Side-chain edits to an antibody Fv against nucleoid-associated protein HNQ40_000283

The binder covers a surface made of one face of a long helix and a neighbouring glycine-rich loop, with the strand residues that flank it. The target is the nucleoid-associated protein HNQ40_000283 from Phycisphaeraceae, and the sequence shown may be only one domain of it. All structures and effects on binding described here come from a prediction model, and none has been measured at the bench.

Target sequence: MFDQMKNLKQLAGLMGNAGEIKAKFEAMQAELENKTAEADAGAGAVRVTVNGHLRVVGVHIDPAMTTALVGSGTEADKGMVEELIASATNAAMAKAQLMIKDEMASVTGGLNLPGMDQLMGG

Starting Fv: VH: QVQLVQSGAEVKKPGASVKVSCKASGYSLLFMYIHWVRQAPGQGLEWIGEFTAFNGGTNYNEKFKSKATMTVDTSTNTAYMELSSLRSEDTAVYYCASDYYDVSGNYVDYWGQGTLVTVSS VL: DIQMTQSPSSLSASVGDRVTITCSASSSNYDFYWYQQKPGKAPKLLIYDVSRLASGVPSRFSGSGSGTDYTFTISSLQPEDIATYYCQQDLNGRWTFGQGTKVEIK

Co-folded model of the target and the binder:
Amino acid sequence: MFDQMKNLKQLAGLMGNAGEIKAKFEAMQAELENKTAEADAGAGAVRVTVNGHLRVVGVHIDPAMTTALVGSGTEADKGMVEELIASATNAAMAKAQLMIKDEMASVTGGLNLPGMDQLMGG
Amino acid sequence: QVQLVQSGAEVKKPGASVKVSCKASGYSLLFMYIHWVRQAPGQGLEWIGEFTAFNGGTNYNEKFKSKATMTVDTSTNTAYMELSSLRSEDTAVYYCASDYYDVSGNYVDYWGQGTLVTVSS
Amino acid sequence: DIQMTQSPSSLSASVGDRVTITCSASSSNYDFYWYQQKPGKAPKLLIYDVSRLASGVPSRFSGSGSGTDYTFTISSLQPEDIATYYCQQDLNGRWTFGQGTKVEIK
Repeated sequence: MFDQMKNLKQLAGLMGNAGEIKAKFEAMQAELENKTAEADAGAGAVRVTVNGHLRVVGVHIDPAMTTALVGSGTEADKGMVEELIASATNAAMAKAQLMIKDEMASVTGGLNLPGMDQLMGG
Repeated sequence: QVQLVQSGAEVKKPGASVKVSCKASGYSLLFMYIHWVRQAPGQGLEWIGEFTAFNGGTNYNEKFKSKATMTVDTSTNTAYMELSSLRSEDTAVYYCASDYYDVSGNYVDYWGQGTLVTVSS
Repeated sequence: DIQMTQSPSSLSASVGDRVTITCSASSSNYDFYWYQQKPGKAPKLLIYDVSRLASGVPSRFSGSGSGTDYTFTISSLQPEDIATYYCQQDLNGRWTFGQGTKVEIK
């Protein structure tokens, strides 16, 4: 993703409207930090929120779930919590990647730059 | 492997009630959303509602709110849907379904085999 | 009342043809799904989160879309793809299905 963004900036410069395109990409990057995607696991027991820079910005564990899992306190209970956190995190990351792809397409959709598909990862 | 196995076909008279079961194996219903979906003969899929076992939460399609009652028995890992005041238009195949993300973030879904409920005089 | 408009309601195509089905949703989100249902069987998930293939689903199936407009494609129709296809959106735990598209081989 970083190399793809760098290549797109280079191509935009060559096409003679670099100032406007550069400003749009910088605005996009700033807005992506404040855009989020989220997913849950364990039927809402764990919910993870990820931003457009692929940073986890929130983890919520339902209080009812902590009561249900603490009862036996075994390695199996710990493993379940760990799996739910992994599931919710990876799902939220995948959704954030879709959100980033859509935002990049919105910025580049009218430009029709050479190599766009390779820069976007296909 | 997770499986959802539903109770057998039912034939009922108008005005009766029926309780359809959906037994899960391979995963705890406590951590599953349980959805109920029906399909009348020759028709499309119609969502009835969602049950969330660990907190008892319910989310009903407004059309079915006075018709259907969803419950779960976590000790037998079985979900139930009771339909009351049956009418001939309630004749359909009723499915239970569940979905979740696995540890890699891939989505998996499971559907019961369906339960035919026939309402006839 | 949430509505999903799925088009077409039926189609007939030859083996090897490209098949396209569309859905317009009343609301946008990334919890958008495509199902295949064969006669007498439960629905089977093909596509989730707009464009991700479910496990074991052949790569000739694909999904795309953003906002309220979604597209499902079979790149090269096979005889085993005869089925009814449904789009579905999950909005805060509420499922809405399209009316279905029956796909047949000429």

Binder residues carry the prefix H: for the heavy chain or L: for the light chain, and residues without a prefix belong to the target. Numbering runs sequentially along each chain and follows no antibody scheme. Each candidate is made from, and compared with, the template, meaning the best design so far.

In the starting model, H:F31, H:Y33, H:T52 and H:F54 gather around the target's D40 to A45 segment. CDR-H3 lies against the helix from E83 to A91, and the light chain meets it further along, from K95 to D102.

1. H:T58A is predicted to bind about as well as the starting design. This CDR-H2 position makes no lasting contact with the target as either threonine or alanine, so trimming the side chain removes no evident interaction. The template is unchanged.

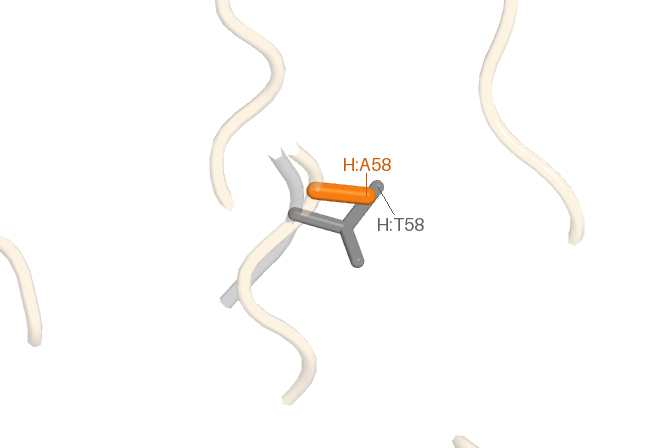
The site of H:T58A, with the old side chain in gray and the new one in orange; target residues, blue in these close-ups, are too distant to appear here. Throughout, dashed lines are the polar contacts of just the one model drawn; the text goes by what most predictions agree on, which may be fewer bonds.

2. With H:Y101R, predicted affinity is higher. In CDR-H3, the arginine keeps the tyrosine's backbone hydrogen bond to S87 and its packing against A91. It also brings a positive charge close to K95, which would ordinarily be unfavourable, so the contacts do not account for the gain. A flexible cation may suit a site that also has the acidic D40 nearby, although no salt bridge is seen. This candidate becomes the template.

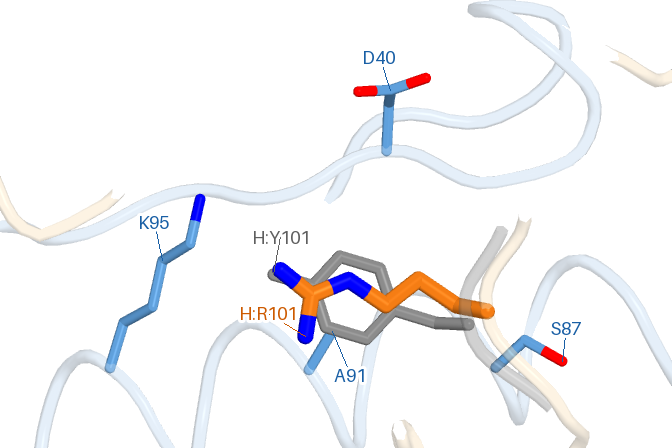
H:Y101R with target residues D40, S87, A91 and K95.

3. L:R52N leaves the score essentially level. The CDR-L2 arginine only grazes A94, and the shorter, neutral asparagine has no persistent contact at all. Neither the charge nor this marginal touch seems to contribute much, and the template keeps its arginine.

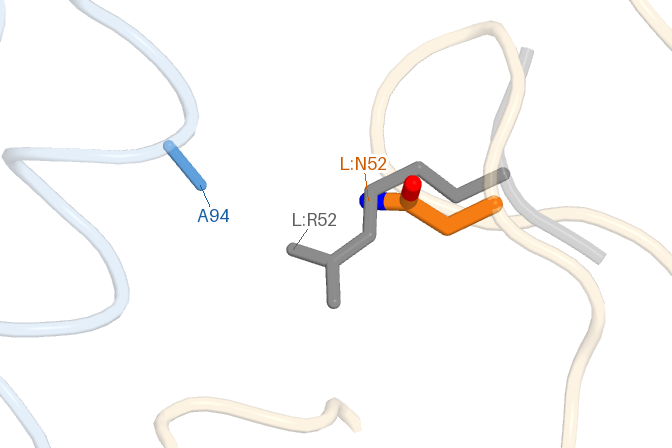
L:R52N beside target residue A94.

4. L:R52K is about as likely to bind as the template, by the model. Lysine preserves the positive charge and brushes A94 just as arginine does. Elsewhere, H:V103 stops packing against E83, with no evident cost. The edit is not retained.

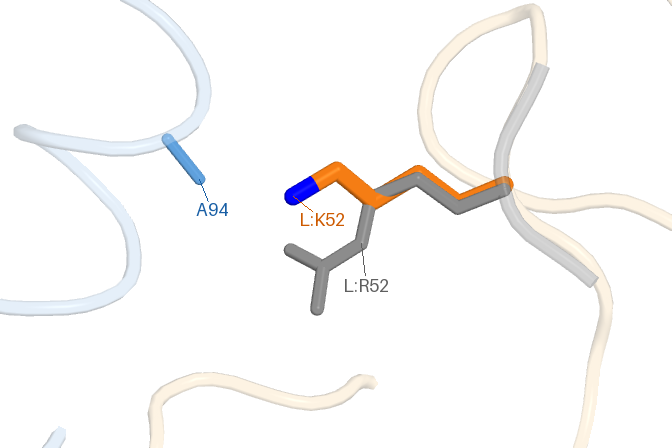
L:R52K beside target residue A94.

5. For L:R52F + L:G93S, the modelled interface improves. Where arginine hardly reached A94, phenylalanine rests against L98, while position L:93 in CDR-L3 stays clear of the target as either glycine or serine. The packing of H:V103 on E83 is again lost. Covering a leucine with a nonpolar ring is a plausible source of the gain, but neither edit is tested alone, and the serine could act through the shape of its loop. Both pass into the template.

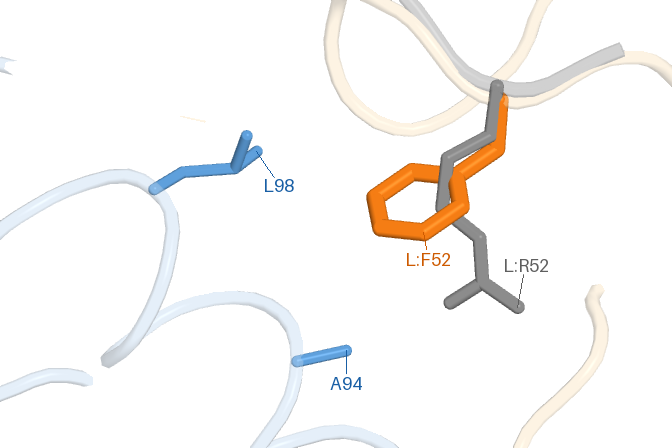
The L:R52F edit with target residues A94 and L98.

6. H:D99T + L:S51A is superior by the score. The serine in CDR-L2 only skims L98, whereas the alanine packs against it. Around this edit, L:V50 gains contact with L98 and L:D49 with K95, while L:F52 leaves L98 and lies against A94. H:V103 gives up its backbone hydrogen bond to S87. Removing a hydroxyl may let CDR-L2 settle more closely on the nonpolar part of the helix. However, H:D99T also removes a charge from CDR-H3, and although neither residue there holds a contact with the target, an indirect contribution cannot be excluded. Both edits are carried forward.

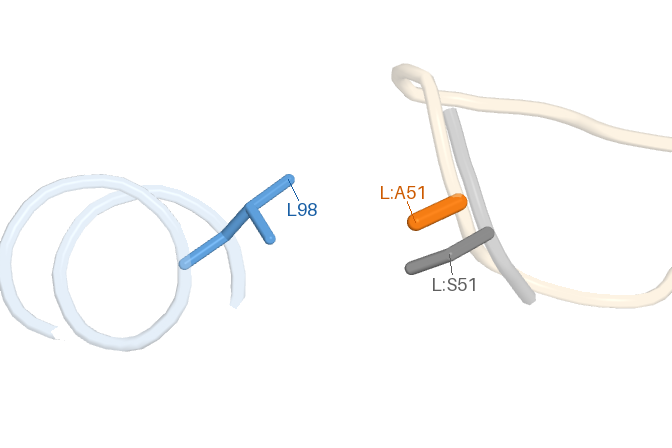
The L:S51A edit next to target residue L98.

7. H:R101Y + L:F52R, which restores two starting residues, is predicted to bind far worse. The tyrosine packs on A91 and K95 but lacks the backbone hydrogen bond to S87, and the arginine at L:52 makes only glancing contact with A94. L:V50 and L:A51 both come away from L98. H:F31 exchanges A45 for L84, and H:V103 recovers its bond to S87. The loss agrees with candidate 2, where arginine alone outperforms tyrosine at H:101, but it cannot be divided between the two reversals. The template stands.

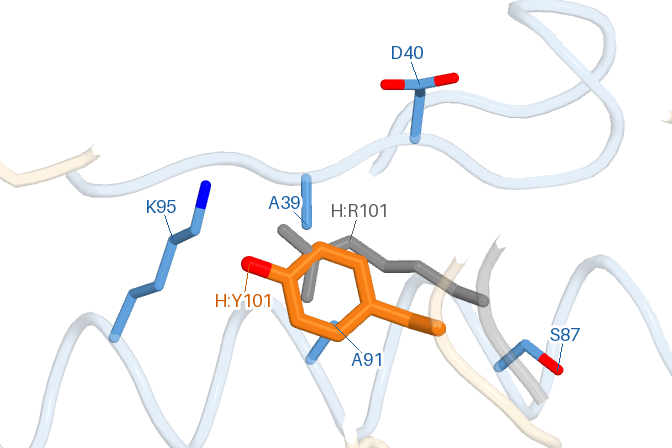
The H:R101Y edit among target residues A39, D40, S87, A91 and K95.

8. H:R101F is much less likely to bind, by the model. The arginine's contacts with S87 and A91 have no counterpart to compare, because the model cannot place this candidate on the target with confidence. Phenylalanine removes the like-charge pairing with K95, yet offers neither a charge nor a polar group. Together with the tyrosine results, this suggests that a rigid ring suits the site less well than arginine does. The edit is discarded.

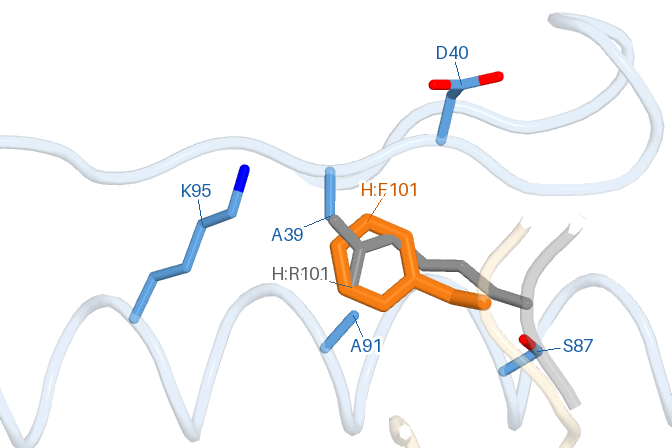
H:R101F with target residues A39, D40, S87, A91 and K95.

9. With H:Y33L + H:V103I, the modelled interface deteriorates sharply. In CDR-H1, the tyrosine hydrogen-bonds to D40 and packs on both D40 and A43, whereas leucine keeps only the A43 contact. In CDR-H3, isoleucine reproduces the valine's packing on E83 and backbone hydrogen bond to N90. H:F31 loses its main-chain hydrogen bond with A43 and its contact with A45, and H:T52 leaves A43. New contacts from H:F54 to A43, H:R101 to the D40 backbone and L:D49 to K95, the last a salt bridge, do not compensate. The contacts point toward H:Y33L as the more disruptive edit, though the pair does not isolate it. Neither is kept.

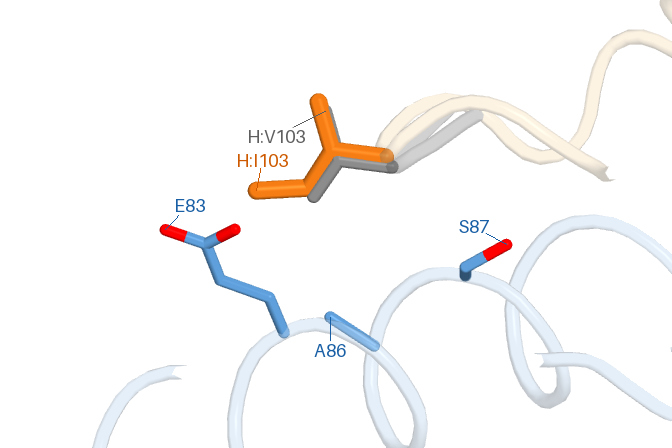
The H:V103I edit with target residues E83, A86 and S87.

10. For H:Y33R, predicted affinity is much lower. The arginine looks well matched, forming a salt bridge with D40, packing on A43 and hydrogen-bonding to the A43 backbone. However, the tyrosine's packing against D40 is gone, and the main-chain bond between H:F31 and A43 disappears, as it does in the leucine candidate. The flat ring may help seat CDR-H1 on the target loop in a way that charge pairing cannot replace. Tyrosine stays in the template.

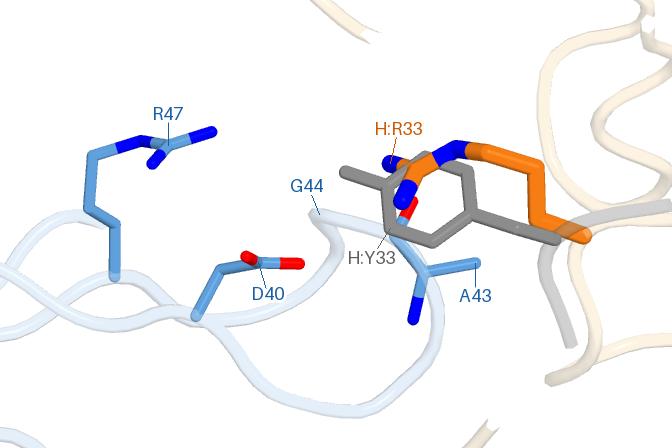
H:Y33R with target residues D40, A43, G44 and R47.

11. L:Y30F + L:D31N is inferior by the score. In CDR-L1, the tyrosine lies on L98 and M99 and hydrogen-bonds to the target's D102, while the phenylalanine keeps no stable contact. Neutralizing L:D31 reduces its salt bridge with K95 to a hydrogen bond. L:D49 takes up a salt bridge with K95 and L:F52 reaches L98, but the deficit remains. The hydroxyl may hold the ring in place and the carboxylate may secure the lysine, though their separate shares are unknown. The template is retained.

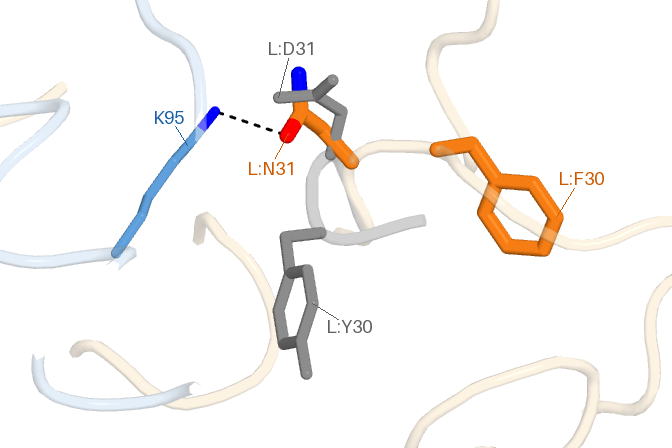
L:Y30F + L:D31N near target residue K95, with the earlier binder superimposed on the new pose.

12. H:G105M is predicted to bind much worse. The CDR-H3 glycine lies just within reach of S87, N90 and A91, and methionine turns this into packing on N90 and A91 and a backbone hydrogen bond to S87. H:R101 also gains a bond to the D40 backbone. Meanwhile H:F31 loses G42, A45 and its main-chain bond with A43. A bulky side chain this close to the helix may shift the heavy chain off the target loop, or disturb a turn that needs glycine. The edit is dropped.

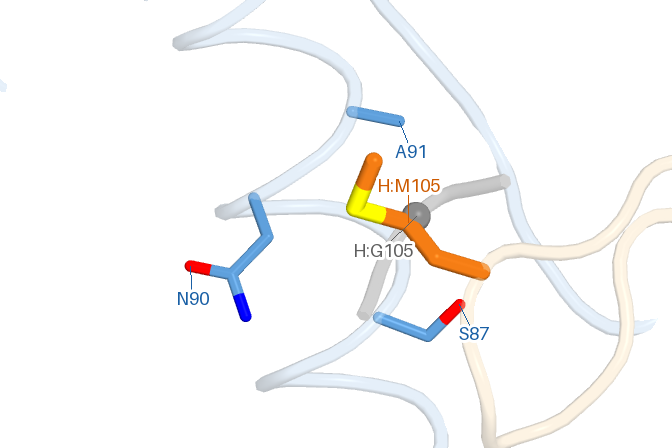
H:G105M against target residues S87, N90 and A91.

13. With H:F54R + H:S104W, predicted affinity is about the same. The CDR-H2 phenylalanine packs on G44, A45, D62 and A64. Arginine retains G44 and A45, forms a salt bridge with D62 and hydrogen-bonds to the backbone of G42, A43 and G44, while H:T52 loses its contact with A43. In CDR-H3, tryptophan only grazes N90, as serine does. The polar contacts at H:54 may roughly replace the lost packing, although opposing effects of the two edits could also cancel. The template does not change.

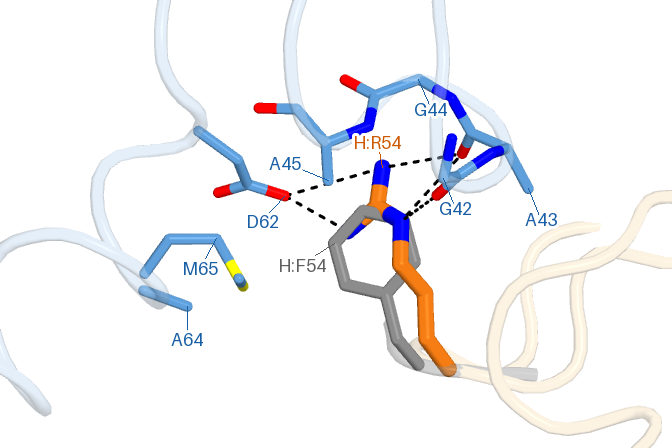
The H:F54R edit with target residues G42, A43, G44, A45, D62, A64 and M65.

14. H:R101H is less likely to bind, by the model. Histidine still packs on A91, but exchanges the backbone hydrogen bond to S87 for a bond to the backbone of D40. H:F31 gains L84, and H:V103 bonds to S87 again. Like tyrosine and phenylalanine, this mostly uncharged ring falls short of arginine, which suggests that length, flexibility or positive charge matters here. Arginine is kept.

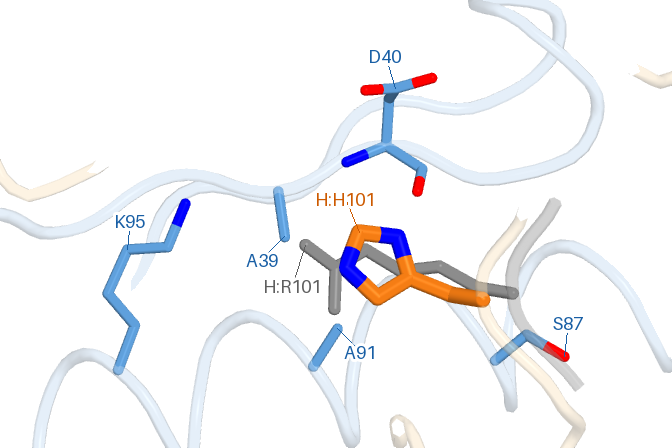
H:R101H with target residues A39, D40, S87, A91 and K95.

15. L:V50I leaves the modelled interface no better and no worse. Valine and isoleucine both rest on L98 from CDR-L2, so the extra carbon appears to be accommodated without adding anything useful. The template keeps valine.

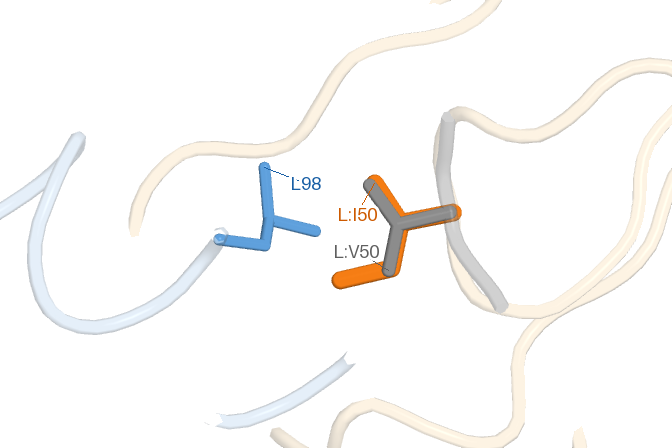
L:V50I next to target residue L98.

The best design overall is candidate 6, which carries H:D99T + H:Y101R + L:S51A + L:R52F + L:G93S. It is predicted to bind far better than the starting Fv, and its interface is modelled with confidence.

Final Fv: VH: QVQLVQSGAEVKKPGASVKVSCKASGYSLLFMYIHWVRQAPGQGLEWIGEFTAFNGGTNYNEKFKSKATMTVDTSTNTAYMELSSLRSEDTAVYYCASTYRDVSGNYVDYWGQGTLVTVSS VL: DIQMTQSPSSLSASVGDRVTITCSASSSNYDFYWYQQKPGKAPKLLIYDVAFLASGVPSRFSGSGSGTDYTFTISSLQPEDIATYYCQQDLNSRWTFGQGTKVEIK

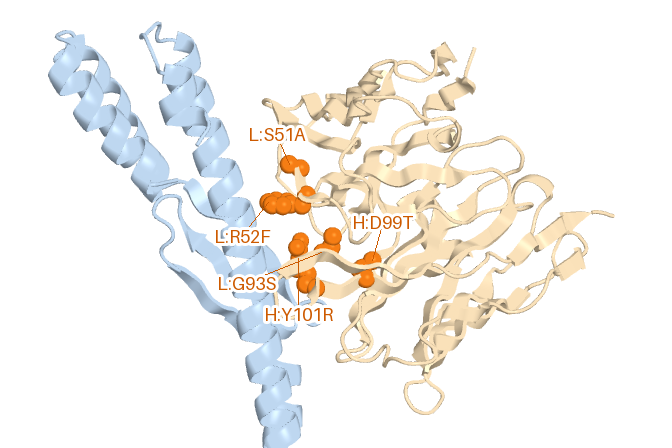
The whole final complex, with the target in pale blue, the binder in pale orange and the side chains that differ from the start as orange spheres.

The predictions favour a binder that holds the glycine-rich loop and the long helix together. At the loop, they favour tyrosine at H:33, packed against and hydrogen-bonded to D40. Beside it, H:F31 covers G42, A45, M65 and M80 and pairs its main chain with A43, a bond missing from several of the poorest candidates. H:T52 and H:F54 complete this patch, and arginine appears tolerable at H:54, though it is tested only in a pair.

Along the helix, the predictions favour arginine at H:101 and glycine at H:105, with the CDR-H3 backbone bonding to S87 and N90. Further along, the preferred designs place nonpolar side chains at L:50 to L:52 over L98 and A94, an aspartate at L:31 against K95, and a tyrosine at L:30 that spans L98 and M99 to reach the target's D102. These light-chain preferences rest largely on paired edits. By the model, the changes to avoid are aromatic rings at H:101, replacement of H:Y33, bulk at H:105, and removal of the L:Y30 hydroxyl together with the L:D31 charge. A new salt bridge or added packing is not expected to help if it loosens the hold of CDR-H1 on the target loop.